A glycine in a short loop between two helices marks this site on a bacterial XRE-family transcriptional regulator: with no side chain, it leaves a stretch of backbone open among charged and nonpolar neighbors. The binder is a 124-residue nanobody. All structures here are computed, and every change in binding is a model's estimate of the interface, not a measurement.

Target sequence: MPTIYLKRTSPLMAQLGANIARELKKLGITQGELSERSGVAASHISYMVRGHGNPTLATLESLADVFGLSVVELLAADSTSRDKS

Starting nanobody: QWQLVESGGGLVQAGGSLRLSCTASGRTLSDYVVGWYRQTAGNEREWVAYILKKGLTMYADSVKGRFTISRDNAKNTVYLQMNSLKPEDTAVYYCAAARSRRDIVSNGEGVDSWGQGTPVTVSS

Backbone model:
């Protein structure tokens, strides 16, 4: 567990990290494949999955495009309750 | 506003193959999630496959391993290659474009555009 981030985790960044991890599992792809398809660096994805960072809207759009979601959906707390596959 | 046009349907014997095409005019399909649905008489449309903007694909369990969805952005076209067809695959096939994967899989209510449908009949 990266202890340097636990003290200052933004609630929104924590939600984003959880959502990225959830979507990776749902679609059956790795962080590496997400990196390749989105053009976002694997280290940046790893950082966001841990609930950290301050991604640009462009970065969020790139991730959302891979997942087939809007940026709003990628950030939302209830994404799992609406997604059947 | 804009149109999707399906083609490639027809009559085929069980075990045969067909390739359906969905071509757009008025908008660039690469900006959308594109899915195929099918519908038998008296039933609701069911999704079959979708392709995401960055090329990830998903399939309904009933068609996995037999159907392949693909995209040709230069032709503004999405394809559904249907192999090893069974009589149960008989339906009208529709393509649909939406801004979100969730709109494709949620019975199509958020779909931005539908095609007119192309009938497929698989005889035993």

Numbering runs sequentially along each chain and follows no antibody scheme. At the start, the binder's CDR2 loop rests Leu52, Leu56 and Met58 against target Leu27, while its Lys53 and Lys54 lie against target Asp65. In CDR3, Ser100 hydrogen-bonds to target Glu73, and Arg101 and Arg102 form salt bridges with target Glu23. Each candidate makes replacements in the best binder so far, the incumbent, and is judged against it.

Predicted affinity following Gly55Leu + Ser100Asp decreases, and the starting design stays. Binder Gly55 only grazes target Arg37, while Ser100 hydrogen-bonds to target Glu73. The candidate cannot be placed reliably on the target. An aspartate might repel that glutamate, or a leucine might strain the CDR2 turn, but the two effects cannot be separated.

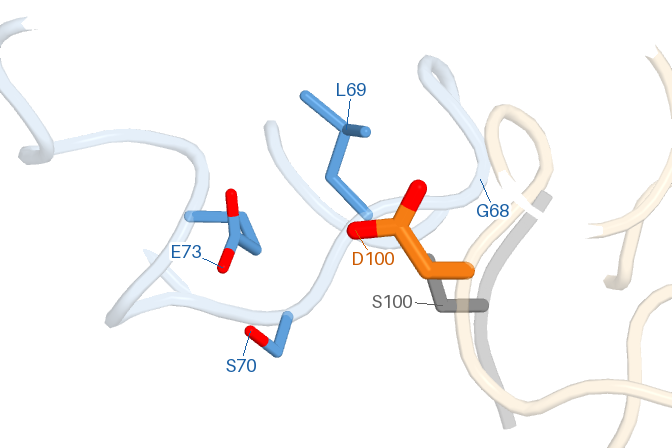
Ser100Asp, with the old side chain in gray, the new one in orange, and target Gly68, Leu69, Ser70 and Glu73 in blue. Here and below, any dashes link polar atoms that lie close in one sampled model; some don't hold up in repeat predictions, and the text doesn't count them.

Met58Gln + Val105Glu is expected to improve binding, and both replacements are carried forward. In CDR2, Gln58 keeps the methionine's contact with target Leu27 and adds a hydrogen bond to its backbone. In CDR3, Val105 merely brushes the target's tail, whereas Glu105 forms a salt bridge with target Lys26. Binder Arg101 also settles against that lysine, while Arg102 loses a salt bridge to target Asp83. Either new polar link could account for the gain.

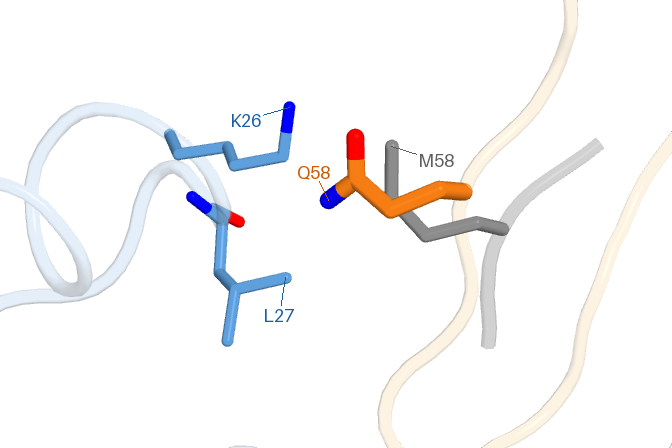
Met58Gln beside target Lys26 and Leu27.

Glu105Tyr renders the nanobody a less potent binder in the model, so the glutamate stays. The tyrosine lies along target Asp83 and Lys84 and hydrogen-bonds to the aspartate, but the salt bridge to target Lys26 goes, as does binder Arg101's packing against that lysine. Contacts with the tail appear to be a poor trade for a charge pair on the helix.

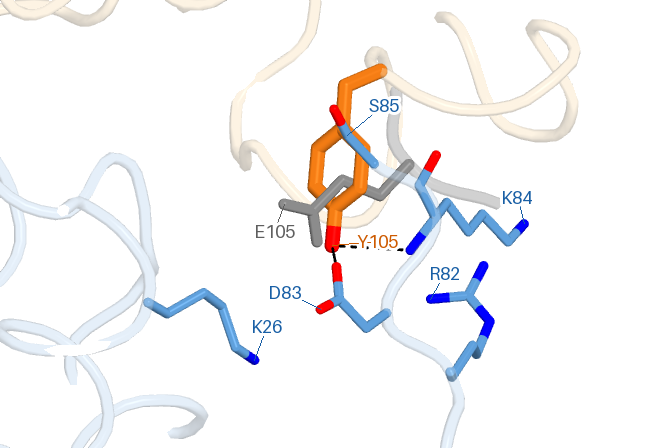
Glu105Tyr with target Lys26, Asp83 and Lys84.

Applied to the incumbent, Lys54Glu + Arg102Gly is predicted to disfavor binding strongly and is dropped. Binder Lys54 lies against target Asp65 and Val66, with a backbone hydrogen bond to target Arg37, and Arg102 leans on target Leu69. No dependable pose emerges afterward. Plausibly the glutamate is repelled by Asp65, while the glycine removes packing and loosens CDR3.

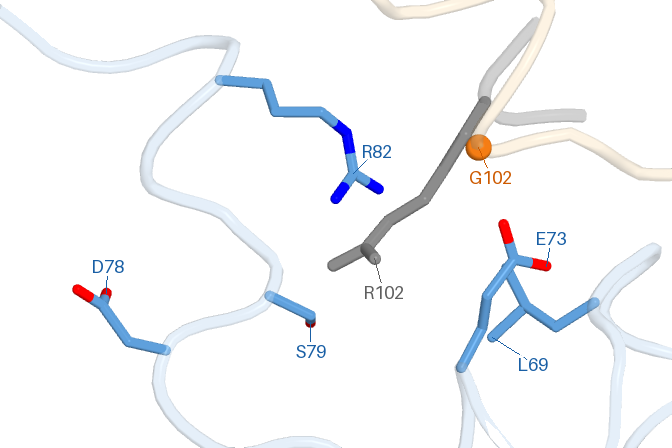
Arg102Gly near target Leu69, Glu73 and Asp78.

Computed affinity falls sharply following Arg101His, and the incumbent stands. Binder Arg101 forms a salt bridge with target Glu23, hydrogen-bonds to the backbone at Phe67 and Gly68, and lies across Lys26, Gly68 and Leu69. With histidine, the model finds no convincing complex. This lone replacement shows that the arginine matters, probably because a short, mostly neutral ring cannot span the helix and loop or supply the charge.

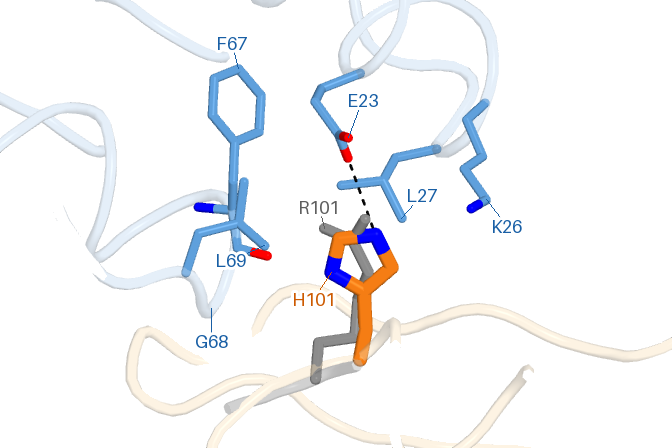
Arg101His among target Glu23, Lys26, Phe67, Gly68 and Leu69.

Ser100His + Glu105Asp is expected to weaken binding greatly, and neither is kept. The incumbent uses these CDR3 positions for its hydrogen bond to target Glu73 and its salt bridge to target Lys26; the candidate's contacts are too uncertain to read. Histidine may be too bulky for the serine's place, and aspartate, though still acidic, may fall short of the lysine.

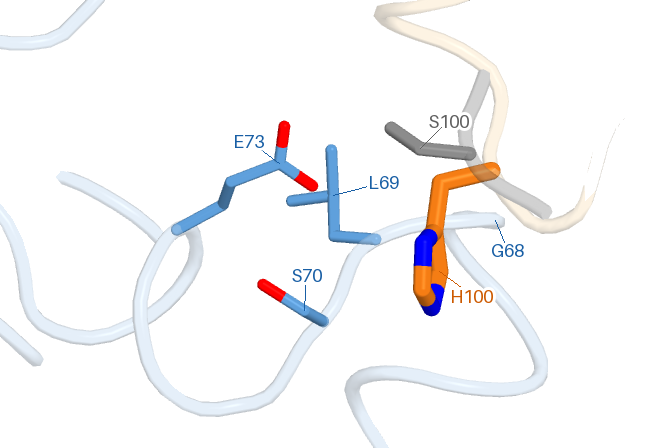
Ser100His next to target Gly68, Leu69, Ser70 and Glu73.

Arg101Glu + Arg102Glu makes for a far less potent binder, as modelled, and is set aside. It reverses the charge where binder Arg101 pairs with target Glu23 and both arginines touch target Leu69. No trustworthy arrangement results. Repulsion from target Glu23 and Glu73 is a likely cause, outweighing any benefit of removing the positive charge near target Arg22.

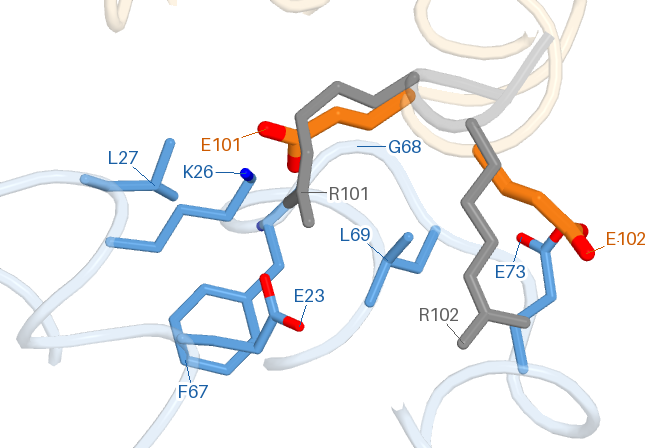
Arg101Glu + Arg102Glu, overlaid on the earlier design's pose, with target Glu23, Lys26, Leu69 and Glu73.

Asp103Ser + Glu109Lys favors binding in the prediction, and this candidate becomes the incumbent. Neither CDR3 position holds a steady contact with the target before or after, so contacts do not explain the gain. The pair makes the binder more positive, which might suit the site's acidic residues or alter the loop's shape, but neither replacement can be credited alone.

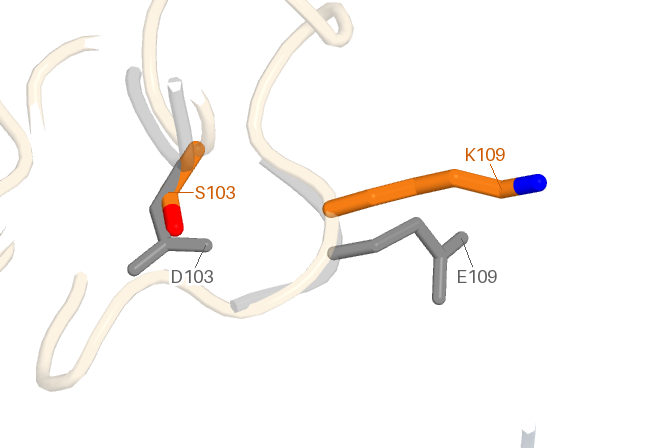
Asp103Ser + Glu109Lys, with no target residue near enough to be drawn.

Relative to the new incumbent, modelled affinity decreases following Lys54Phe, and the lysine is retained. The ring still touches target Asp65 and Val66, but the backbone hydrogen bond to target Arg37 disappears. Binder Gln58 also loses its bond to target Leu27, and Arg101 its packing against target Gly68. A flexible, positive side chain seems to sit better beside the aspartate than a rigid nonpolar one.

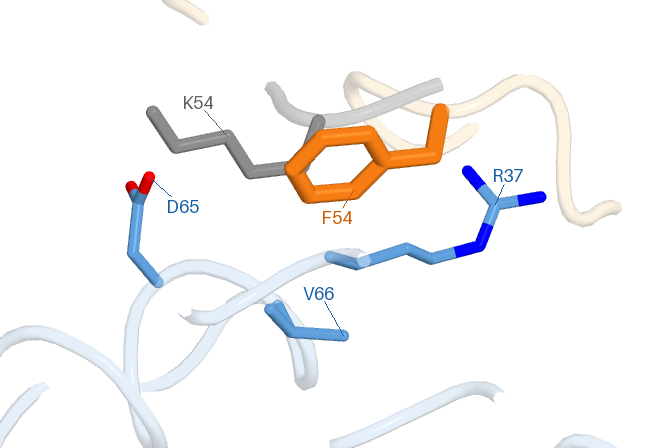
Lys54Phe alongside target Arg37, Asp65 and Val66.

Glu105Tyr, now tried in the binder carrying Ser103 and Lys109, is expected to weaken binding and is not adopted. The salt bridge to target Lys26 is lost again, and this time the tyrosine finds no lasting partner. The same outcome in both backgrounds supports the value of that charge pair.

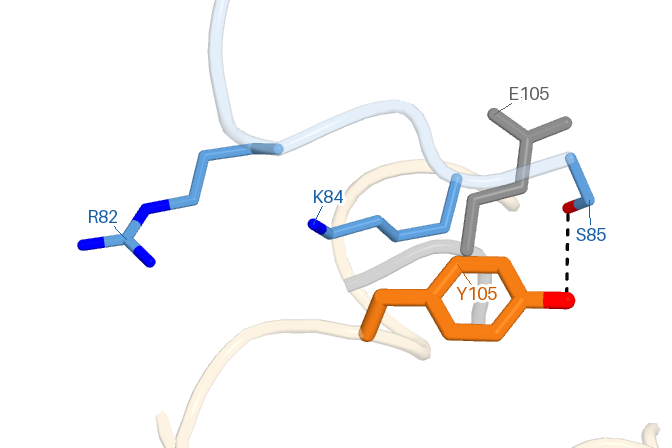
Glu105Tyr, with the old binder overlaid on the new pose, near target Arg82, Lys84 and Ser85.

Gly55Ala + Arg102Tyr renders the binder much less potent by prediction, leaving the incumbent in place. Like the glycine, Ala55 only skims target Arg37. Tyr102 stays against target Leu69 and Glu73, but offers target Glu23 a neutral hydrogen bond where the incumbent's arginine makes a salt bridge. The lost charge may be responsible, although the CDR2 turn may also need glycine's backbone freedom.

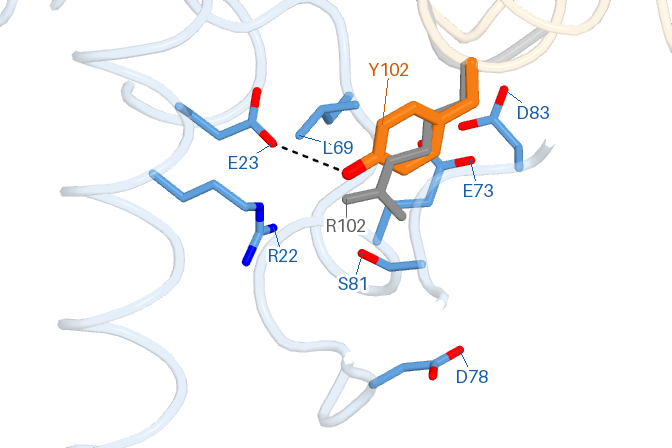
Arg102Tyr among target Arg22, Glu23, Leu69 and Glu73.

Applied to the incumbent, Lys54Arg + Arg101Trp is computed to disfavor binding heavily and is discarded. The model cannot settle on a pose. Binder position 54 keeps its charge beside target Asp65, whereas tryptophan cannot reproduce Arg101's salt bridge to target Glu23. The earlier histidine result points toward position 101, though a cost at 54 is not excluded.

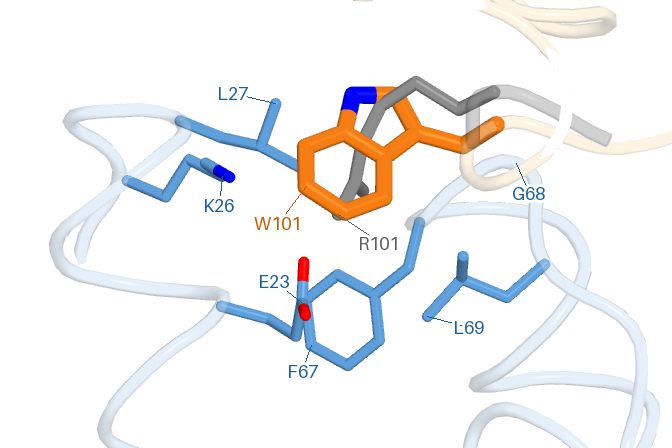
Arg101Trp, superimposed on the earlier design's pose, with target Glu23, Phe67, Gly68 and Leu69.

Predicted affinity drops steeply following Lys53Asp, so the lysine remains. In the incumbent, this CDR2 residue forms a salt bridge with target Asp65; the candidate has no reliable docking. Setting an acid opposite an acid presumably turns attraction into repulsion. Whether a neutral residue would be tolerated is untested.

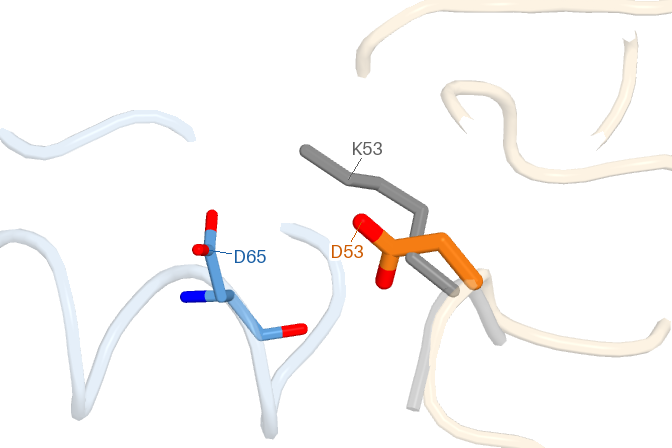
Lys53Asp opposite target Asp65.

Leu56Phe is expected to weaken binding and is passed over. The phenylalanine meets the same target residues as the leucine, Ile29, Arg37 and Val66, and binder Lys54 gains a salt bridge to target Asp65. However, binder Leu52 loses touch with target Gly68, and Gln58 loses its hydrogen bond to target Leu27. The larger ring appears to nudge the rest of CDR2 out of position.

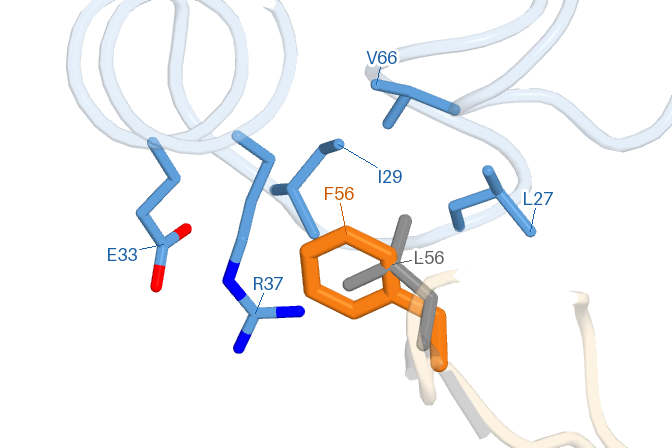
Leu56Phe with target Leu27, Ile29, Arg37 and Val66.

Leu52Thr yields a more potent binder in the model and is carried forward. The leucine lies against target Leu27, Phe67 and Gly68. The smaller threonine sits against target Val66 and Gly68 and hydrogen-bonds to the backbone of Asp65 and Val66. Binder Val33 now reaches target Gly68, and Gly55 gains a backbone hydrogen bond to target Arg37. Carbonyls at the end of a helix lack their usual partners, which probably explains why a small hydroxyl-bearing residue suits this spot.

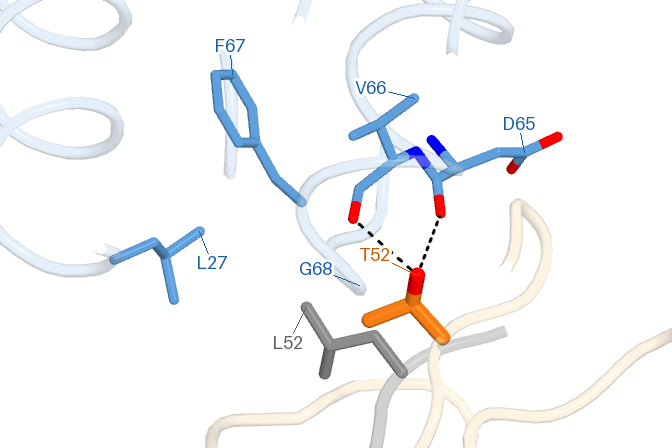
Leu52Thr beside target Leu27, Asp65, Val66, Phe67 and Gly68.

Thr52Met disfavors binding in the prediction, and the threonine stays. Methionine returns to the leucine's contacts with target Leu27, Phe67 and Gly68 and gives up the hydrogen bonds to the helix end. Binder Gly55's bond to target Arg37 also goes, along with the packing of Lys53 against target Asp65 and of Leu56 against target Leu27. Again, a compact polar residue seems to seat CDR2 better than nonpolar bulk.

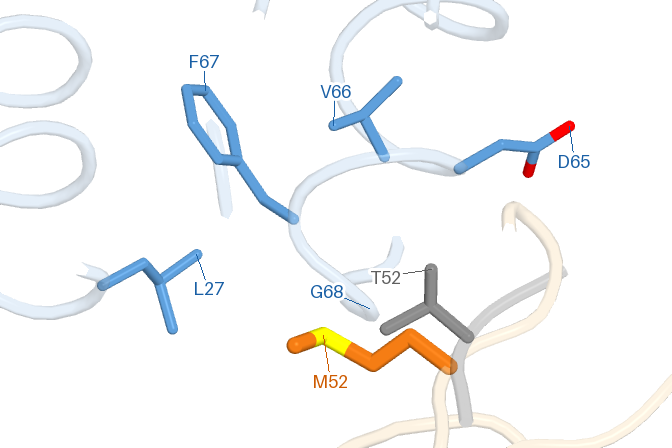
Thr52Met with target Leu27 and the stretch from Asp65 to Gly68.

Computed affinity decreases greatly following Val33Asn + Arg101Phe, and both are rejected. In the incumbent, Val33 of CDR1 and Arg101 both touch target Gly68; the candidate's placement is unresolved. Phenylalanine has neither the charge to pair with target Glu23 nor a side-chain donor for the Phe67 backbone. That fits the other results at position 101 and leaves the asparagine's share unknown.

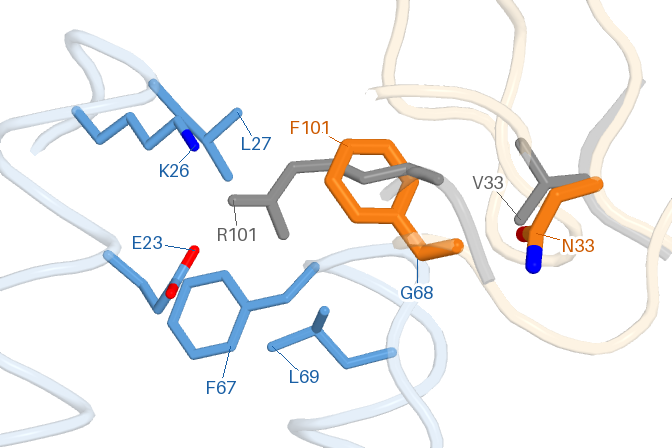
Val33Asn + Arg101Phe, laid over the earlier design's pose, with target Glu23, Leu27, Phe67 and Gly68.

Tyr50Arg is expected to weaken binding severely and is not kept. Either residue at this CDR2 position makes only glancing contact with target Leu27. The losses appear elsewhere: binder Gln58 gives up both its hydrogen bond and its packing with target Leu27, and Arg101 comes away from target Leu69. The tyrosine may support the neighboring binding residues, or a positive charge may be unwelcome here.

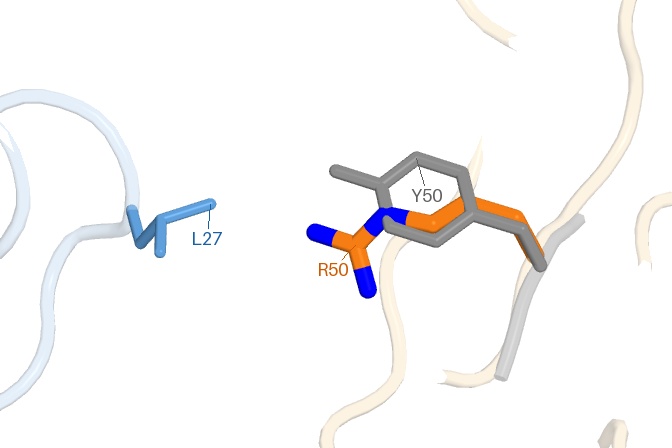
Tyr50Arg near target Leu27.

Gln58Trp renders the binder less potent, as modelled, and the glutamine is retained. Tryptophan still rests on target Leu27 but makes no hydrogen bond to its backbone. Extra nonpolar surface apparently does not make up for that bond.

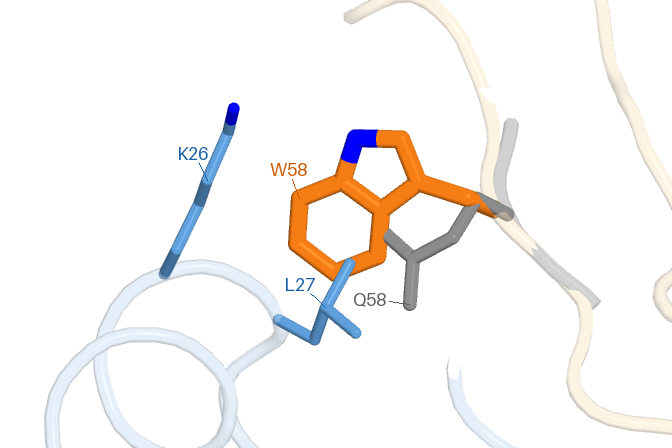
Gln58Trp next to target Lys26 and Leu27.

The best design overall carries Leu52Thr + Met58Gln + Asp103Ser + Val105Glu + Glu109Lys. It is predicted to bind far better than the starting nanobody, with moderate confidence in the modelled interface.

Final sequence: QWQLVESGGGLVQAGGSLRLSCTASGRTLSDYVVGWYRQTAGNEREWVAYITKKGLTQYADSVKGRFTISRDNAKNTVYLQMNSLKPEDTAVYYCAAARSRRSIESNGKGVDSWGQGTPVTVSS

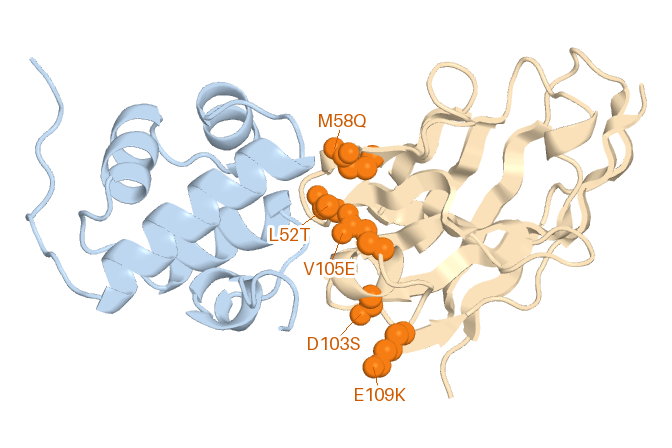
The whole final complex, with the target in pale blue, the binder in pale orange and the side chains that differ from the start as orange spheres.

The predictions favor a binder that matches this target's charges and hydrogen-bonds to its exposed backbone. The clearest needs are arginine at binder position 101, reaching target Glu23 and the backbone around Gly68; lysine at 53, facing target Asp65; and glutamate at 105, facing target Lys26. Lysine also does better than phenylalanine at 54. Binder Val33, Gly55, Ser100 and Arg102 are sensible to keep, as are Ser103 and Lys109 away from the contacts, although the evidence for all of these comes from paired replacements.

In CDR2, the predictions favor close fit over bulk: threonine at 52 for the backbone of target Asp65 and Val66, glutamine at 58 for the backbone of target Leu27, leucine at 56 for the nonpolar patch around target Ile29, and tyrosine left in place at 50. They argue against acids facing the target's acids, against rings in place of binder Arg101, and against larger nonpolar side chains in CDR2, which tend to keep local packing while costing hydrogen bonds.